Q: The starting design is a 93-residue minibinder against ESX-1 secretion-associated protein EspG1 from Corynebacterium.

Target: MSFGFLFFVPSPDTGTPDGYLPDNALLSLANEHMNTLEAADTATTVDLGQKEPPTWDEAAANAPAQIIDLAGWVNHHADLGAHDPNLPPAFRFLSVSEYPVTPECGVLHIAVPFSTAEVTGRHFQFKAAELGVCMVDDMEQVWVNPTGGDSGLRMRDSLDTVTTHVDRASILAVLGEDVDRRRRADQGIPFVVLEVNGDDSTAPVPGVRYVQAALTGAGWVVEYRTANRHYRLDDGEIDAGNALDSITTVLAEYASGDSASFLAHRWSDASAELMM

Starting binder: MLTKEEKIKIAIELLEEILNAKDVEELEEKLDEFEDVLVNNLDDEELDEISEKLKEYVEEYKDDEQLQLIFELVEQVIKHAEITRHIQKQSKQ

Predicted complex (target, then binder):
Amino acid sequence: MSFGFLFFVPSPDTGTPDGYLPDNALLSLANEHMNTLEAADTATTVDLGQKEPPTWDEAAANAPAQIIDLAGWVNHHADLGAHDPNLPPAFRFLSVSEYPVTPECGVLHIAVPFSTAEVTGRHFQFKAAELGVCMVDDMEQVWVNPTGGDSGLRMRDSLDTVTTHVDRASILAVLGEDVDRRRRADQGIPFVVLEVNGDDSTAPVPGVRYVQAALTGAGWVVEYRTANRHYRLDDGEIDAGNALDSITTVLAEYASGDSASFLAHRWSDASAELMM
Amino acid sequence: MLTKEEKIKIAIELLEEILNAKDVEELEEKLDEFEDVLVNNLDDEELDEISEKLKEYVEEYKDDEQLQLIFELVEQVIKHAEITRHIQKQSKQ
């Protein structure tokens, strides 16, 4: 049994704004694309008499450049692994169920073996985030939400969904949904991590490699990491009656590079506590 | 009772096994074992040493585009382990 990933770019022609879309809106778009793919396959599929598939040039003419680039990247690595048994084992890690992968109806759907889906999915996640391509799997899990653009940061939540447009609105939406999932399922720890994409020297607050917020059994914990120290936000900085807003404000100061506001909070060195 | 040096050696040996995995199933198995060791057995200083070792591999194999894909995964596992340890330690309170 194969596991599938769907890759797409929202179109302005759908009425979708160029700004950030929350994950549930992405899932709705993904379902529309999957329905279109299924309808197209039904209209052209016959036993053994299937119509000739489109050439790469025909598929490329109808797909966004980012989708073409992703398909080319996947085919390059899969081809290396398929044709040279002397290649290092890592090239065999991009296992796709059908090679080559080709865009259809402006999107890319890739089937992979279940046994390799986690590793292959992580490879796809890194590349899709780099290219600004939406990535969703067959279980309706968002892996990459690139809508709104690339802020130079990566936001990860407790489901390991990567969001590339990191500002106050996206932080509140992602963290708020993570909290709501915990409330509904009564398990897991809601959290977000904001981390630099690339060299640490590009951090929006100089010297701060990442900042995280987590809702533990003991309450909210907000921490940031420098090269060799951890700092924890004092509990008094968190308005108990409006905790999500308090925490989102601190994270948004980091994301926007407002170093003065971010560093002015009461931070305590927690490094010794985290040394086992 | 493992010393700091013994824990780092075990983690580096697992990292080297990841780089030499013969197929994706072995890679997944070794990544899971590596993450488990990082989360449950190392402190922040020990994780930093593993991260520095990874940087050495990234430079040594800079022309191997296949291994660079693996190093991206390992880099994320190390970052995730650090974050997970912090969350787990607070939950034990």
């Amino acid at each position: 049994m194969s596991f599938g990933f769907l890759f797409f770019v929202p179109s302005p022609d759908t009425g979708t704004p160029d700004g950030y879309l929350p994950d549930n809106a992405l899932l709705s778009l993904a379902n529309e694309h999957m329905n279109t793919l299924e309808a197209a396959d039904t209209a052209t599929t016959v036993d053994l008499g299937q119509k000739e598939p489109p050439t790469w040039d025909e598929a490329a003419a109808n797909a966004p450049a980012q989708i073409i680039d992703l398909a080319g990247w996947v085919n390059h690595h899969a081809d290396l692994g398929a044709h040279d048994p002397n290649l290092p084992p890592a090239f065999r890690f991009l296992s796709v169920s059908e090679y080559p992968v080709t865009p259809e109806c402006g999107v890319l759907h890739i089937a992979v073996p279940f046994s390799t889906a986690e590793v292959t999915g992580r490879h796809f996640q890194f590349k899709a985030a780099e290219l600004g391509v939406c990535m969703v799997d067959d279980m309706e899990q968002v892996w990459v939400n690139p809508t709104g653009g690339d802020s130079g940061l990566r936001m990860r939540d407790s489901l390991d969904t990567v969001t590339t447009h990191v500002d106050r609105a996206s932080i509140l939406a992602v963290l708020g949904e993570d909290v709501d999932r915990r409330r509904r399922a009564d398990q897991g720890i809601p959290f977000v991590v904001l981390e630099v994409n690339g060299d640490d020297s590009t951090a929006p607050v100089p010297g701060v490699r990442y900042v995280q917020a987590a809702l533990t059994g003991a309450g909210w914990v907000v921490e940031y990491r420098t090269a060799n120290r951890h700092y924890r936000l004092d509990d008094g900085e968190i308005d108990a009656g409006n905790a999500l807003d308090s925490i989102t404000t601190v994270l948004a100061e980091y994301a926007s590079g407002d170093s003065a506001s971010f560093l002015a909070h009461r931070w305590s060195d927690a490094s010794a506590e985290l040394m086992m | 009772m493992l010393t700091k040096e013994e824990k780092i050696k075990i983690a580096i040996e697992l990292l080297e096994e990841i780089l030499n995995a013969k197929d994706v199933e072995e890679l997944e198995e070794k990544l899971d074992e590596f993450e488990d060791v990082l989360v449950n057995n190392l402190d922040d200083e020990e994780l930093d040493e593993i991260s520095e070792k990874l940087k050495e591999y990234v430079e040594e194999y800079k022309d191997d585009e296949q291994l660079q894909l693996i190093f991206e995964l390992v880099e994320q596992v190390i970052k995730h382990a650090e974050i997970t340890r912090h969350i787990q330690k607070q939950s034990k309170q």

How does it sit?

A: Mostly on its fourth helix, which runs from target Phe91 and Trp73, past Phe126, to a sheet bearing Phe191 and Tyr210. Helices 2 and 3 add flanking contacts. All structures and outcomes here are computed predictions, not measurements.

Q: What does the binder do with D44T+I70W+E82Y+I87M?

A: Originally, Asp44 hydrogen-bonds to target His230, Ile70 touches target Phe93, Glu82 pairs with target Arg225, and Ile87 lies against target Ile189 and Phe191. This trial underperforms in silico. Trp70 finds new packing, but the hydrogen bond, salt bridge and Ile189 contact disappear, which may outweigh it.

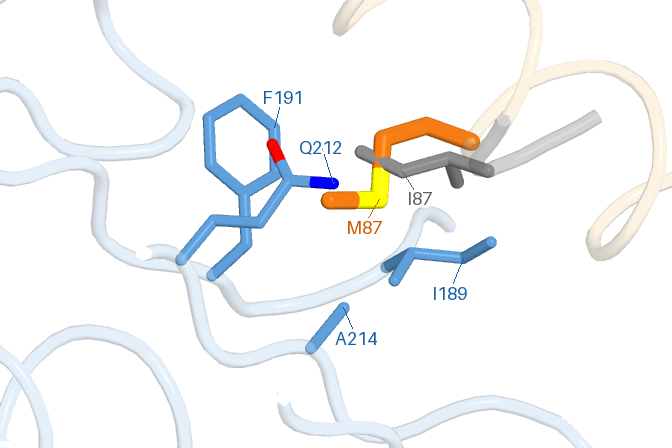
I87M is shown with the old side chain gray, the new one orange, and target Ile189, Phe191 and Ala214 blue. In every panel, a dashed line is a polar contact in that particular model; a bond that most other predictions lack is treated as absent in the text.

Q: And L27R+E65S+L69F+I83T?

A: These binder residues meet target Phe93, His76, Trp73 and Val193, respectively. Computed binding goes down. Phe69 reaches more neighbors, but Ser65 loses contact, and putting polar groups at two hydrophobic positions may be costly.

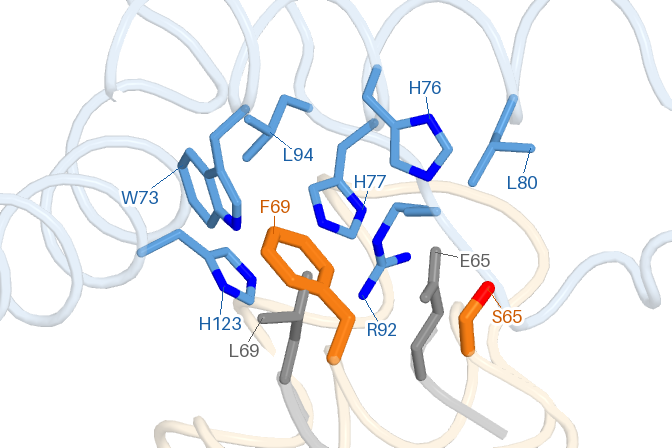
L69F+E65S is shown with target Trp73, His76, His77 and His123.

Q: What about L31M+Q66N+L69K+I83A?

A: Leu31 grazes target Val119, while Gln66, Leu69 and Ile83 rest on target Phe91, Trp73 and Val193. Predicted binding is far weaker. The binder cannot be placed reliably, so lost hydrophobic packing is only a possible explanation.

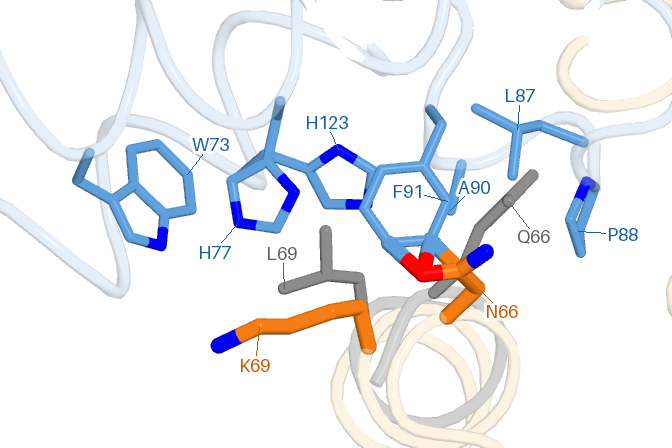
Q66N+L69K is shown with target Trp73, His77 and Phe91.

Q: How does Q66Y fare alone?

A: Gln66, in helix 4, sits against target loop residues Ala90 and Phe91. The mutation is predicted to be harmful. Tyrosine keeps Phe91 and trades Ala90 for target Leu87, which does not clearly explain the decline.

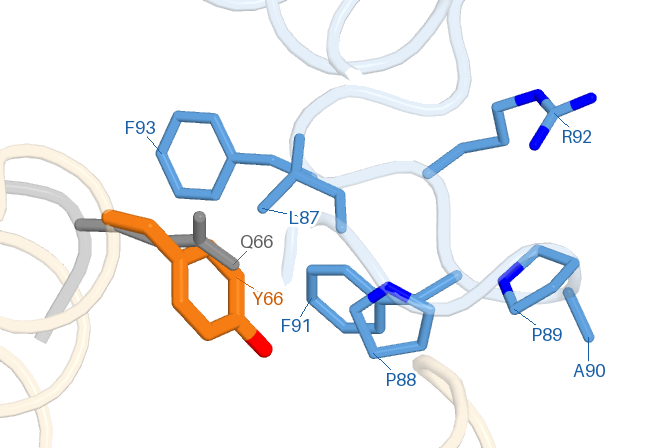
Q66Y is shown with target Leu87, Ala90 and Phe91.

Q: What happens with E28Q+D44H+H86I+Q90R?

A: Glu28 lies near target Glu118, Asp44 and His86 contact target His230, and Gln90 touches target Val221. The combination outperforms the start in silico and becomes the incumbent, on which further mutations are made. Arg90 forms salt bridges with target Glu223 and Glu273, despite the target's nearby Arg232, and Gln28 removes a pairing of like charges. His44 engages target Arg225 and Leu274, while Ile86 preserves the old packing. Better charge matching plausibly helps, though no mutation is isolated.

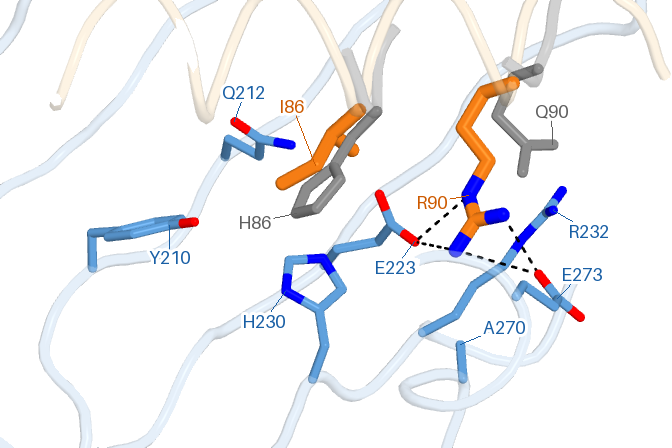
Q90R+H86I is shown with target Glu223, His230, Arg232 and Glu273.

Q: What does I83V do?

A: Ile83 rests on target Phe191 and Val193. Computed binding is essentially unchanged, and the incumbent keeps isoleucine. Valine touches both residues too, suggesting that a slightly smaller branched side chain suffices.

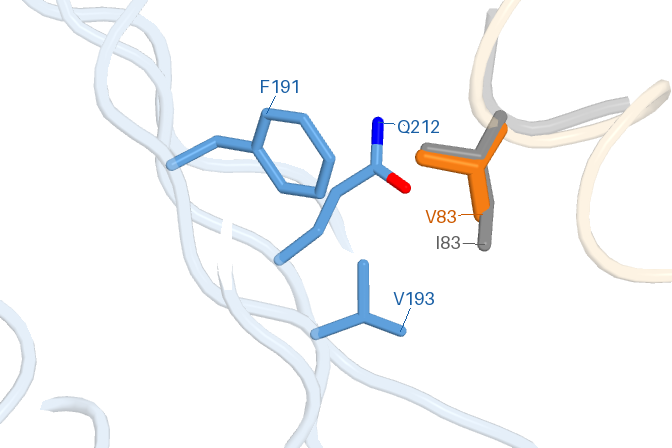
I83V is shown with target Phe191, Val193 and Gln212.

Q: And D23M+V24Y+E72F+E82W?

A: Asp23 skims target Ala90, Val24 and Glu72 touch target Val119 and Phe126, and Glu82 pairs with target Arg225. Together the mutations are predicted to destabilize the complex. Tyr24 spreads over more surface, but Trp82 cannot form the salt bridge. Tyrosine lost it too, hinting that charge matters more than bulk at position 82.

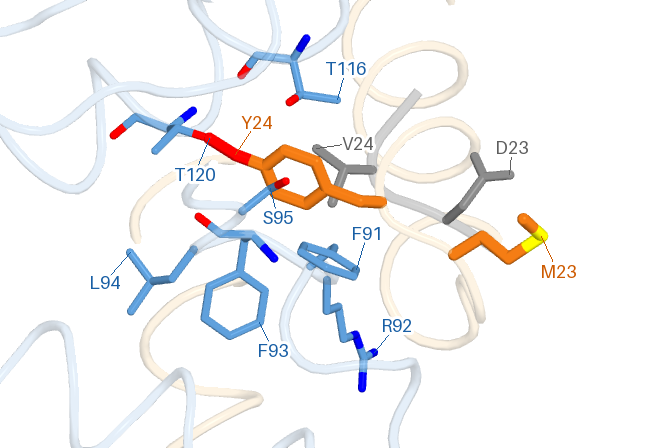
V24Y+D23M is shown with target Phe91, Phe93 and Thr116.

Q: How about E25V+Q28H+L67K+R90K?

A: Glu25 hydrogen-bonds to target Ser115, Gln28 and Leu67 touch target Val119 and Phe91, and Arg90 bridges target Glu223 and Glu273. Predicted binding is weaker than the incumbent's. His28 retains its packing, but Val25 loses the hydrogen bond, Lys67 disengages, and the shorter Lys90 gives up Glu273. Any of these could contribute.

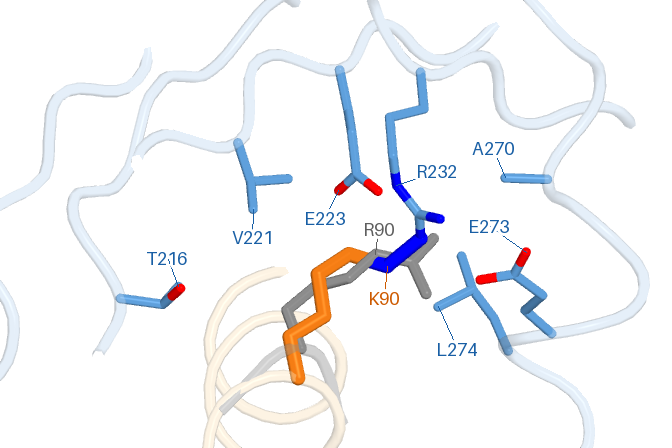
R90K is shown with target Glu223, Arg232 and Glu273.

Q: What comes of E45D?

A: Glu45, in helix 3, leans on target Met275. Shortening it is predicted to be harmless, but the incumbent stays. Aspartate keeps both the charge and the contact, probably explaining the tolerance.

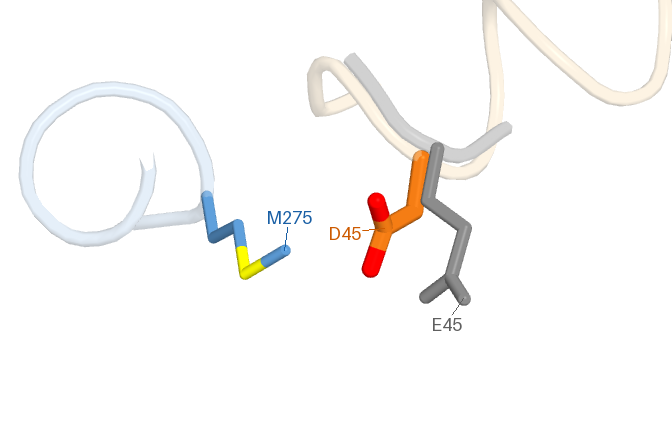
E45D is shown with target Met275.

Q: And Q76H?

A: Binder Gln76, midway along helix 4, touches target Phe126. Computed binding goes up, making this the incumbent. The histidine fits against target Arg122, Phe126 and Arg156 and hydrogen-bonds to target Asp160. Its ring likely suits this mixed patch by offering both a flat face and polar nitrogens.

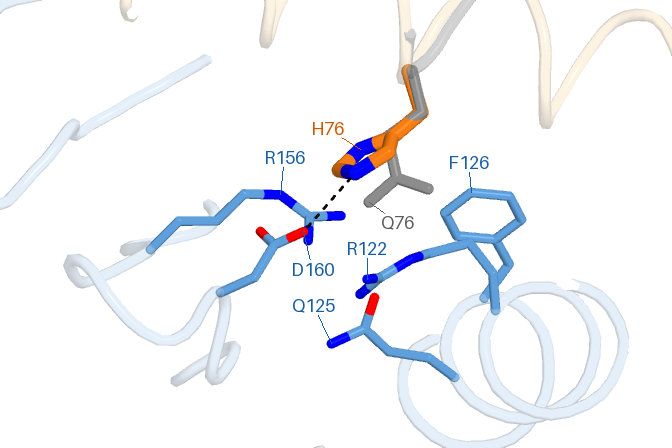
Q76H is shown with target Arg122, Phe126, Arg156 and Asp160.

Q: What is the effect of E65R?

A: Glu65 hydrogen-bonds to the target's own His76 and lies against its His77. The charge reversal underperforms in silico. Arginine still bonds to target His76 but leaves His77, and binder Leu67 and Ile70 lose target Phe91. An acid may suit these histidines better.

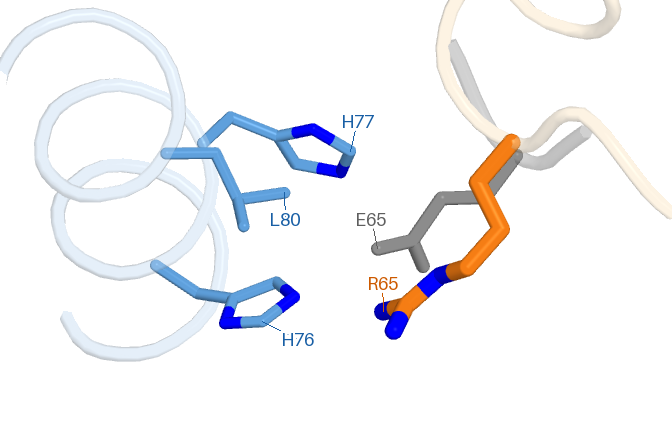
E65R is shown with target His76, His77 and Leu80.

Q: What about E25Y+E65S+H76Q+I83Y?

A: Binder Glu25, Glu65 and His76 hydrogen-bond to target Ser115, His76 and Asp160, respectively, and Ile83 sits on target Phe191. Computed binding goes down sharply. All those contacts vanish, although Gln76 bonds to target Arg156 and Tyr83 to target Glu195. Undoing Q76H probably contributes, and tyrosine may be too bulky at 83.

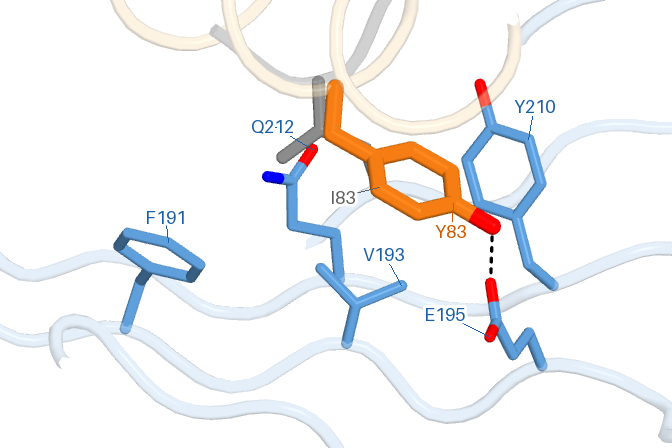
I83Y is shown with target Phe191, Val193, Glu195 and Tyr210.

Q: How does D23Y+D43L+E65Q+Q66K fare?

A: Asp23 brushes target Ala90, Asp43 touches target Met275, and Glu65 and Gln66 hydrogen-bond to target His76 and His77. The set is predicted to be harmful. Leu43 keeps its contact, Tyr23 makes no lasting one, and Lys66 lies against target Leu80, Phe91 and Phe93. The bonds to both histidines are lost, a plausible cause.

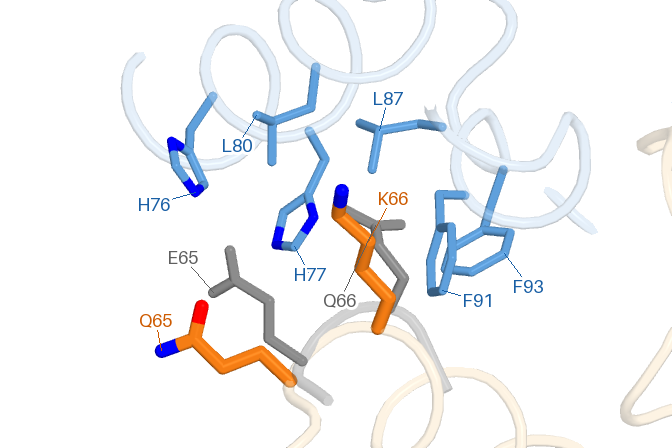
Q66K+E65Q is shown with target His76, His77, Leu80 and Phe91.

Q: And A21V+S51A+Q66Y+E72R?

A: Ala21 and Ser51 have little or no contact, Gln66 bonds to target His77, and Glu72 touches target Phe126. Predicted binding is about the same, so the incumbent stays. Tyr66 bonds to the backbone of target Ala90, and Arg72 adds a salt bridge with target Glu130. That bridge might offset a tyrosine that was unfavorable alone, although the surrounding design has also changed since then.

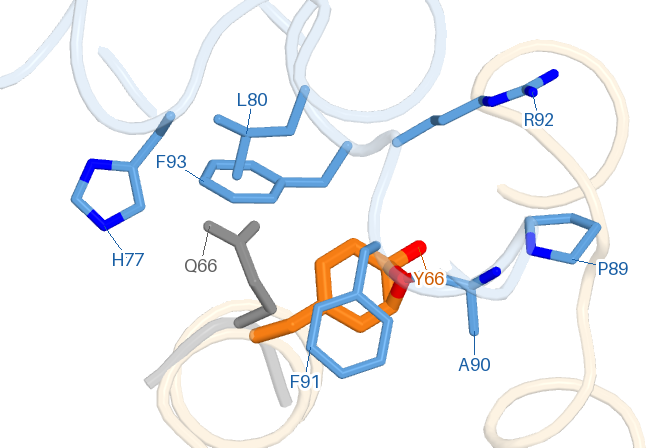
Q66Y is shown with target His77, Ala90, Phe91 and Phe93.

Q: What happens with D23E+D43A+H44N+H76L?

A: Asp23 is peripheral, Asp43 touches target Met275, and binder His44 and His76 hydrogen-bond to target His230 and Asp160. This trial underperforms in silico. Leu76 retains the packing but cannot bond to Asp160, and Asn44 leaves His230 while bonding to the backbone of target Leu274. Packing alone may be insufficient at 76, though the other mutations cloud that reading.

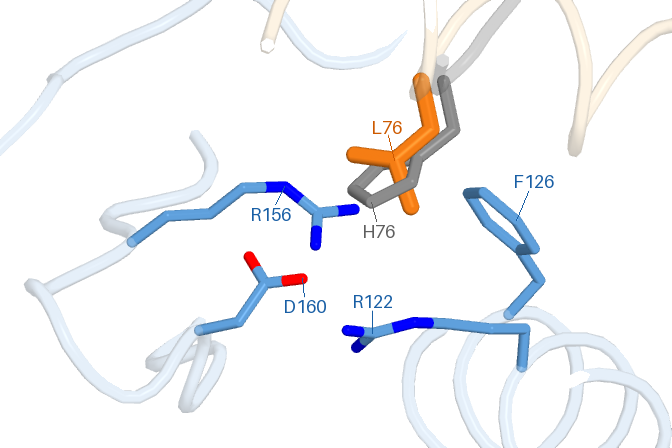
H76L is shown with target Arg122, Phe126, Arg156 and Asp160.

Q: Which design is best overall?

A: The one carrying E28Q+D44H+Q76H+H86I+Q90R, whose predicted binding is far stronger than the start's, with a confidently modelled interface.

Final binder: MLTKEEKIKIAIELLEEILNAKDVEELQEKLDEFEDVLVNNLDHEELDEISEKLKEYVEEYKDDEQLQLIFELVEHVIKHAEITRIIQKRSKQ

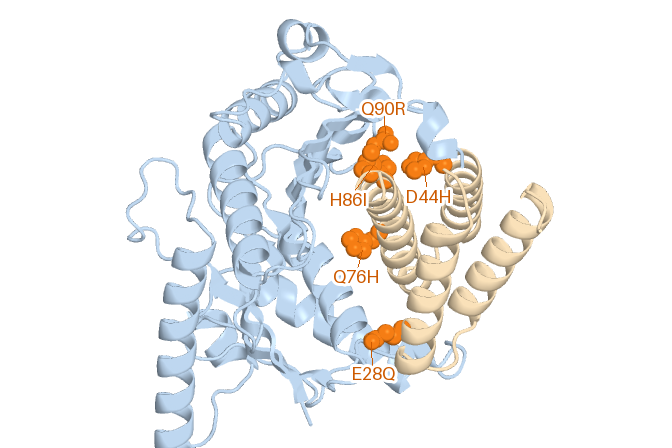
The whole final complex is shown with the target pale blue, the binder pale orange, and side chains that differ from the start as orange spheres.

Q: What does this target want from a binder?

A: The predictions favor a long helix with hydrophobic anchors: Leu69 on target Trp73, Leu73 on target Phe126, Ile86 on target Leu274, and Ile87 with isoleucine or valine at 83 on target Phe191.

Around them, they favor matched polar groups. The clearest evidence supports histidine at binder position 76, reaching target Asp160, and glutamate over arginine at 65, beside the target's histidines. Glutamine at 66 is never bettered. Combined mutations suggest, less firmly, glutamate at 82 for target Arg225, arginine at 90 for target Glu223 and Glu273, and a neutral residue at 28 near target Glu118.

They disfavor designs that make hydrophobic anchors polar or trade hydrogen bonds and salt bridges for bulk, even when the larger side chains touch more of the target.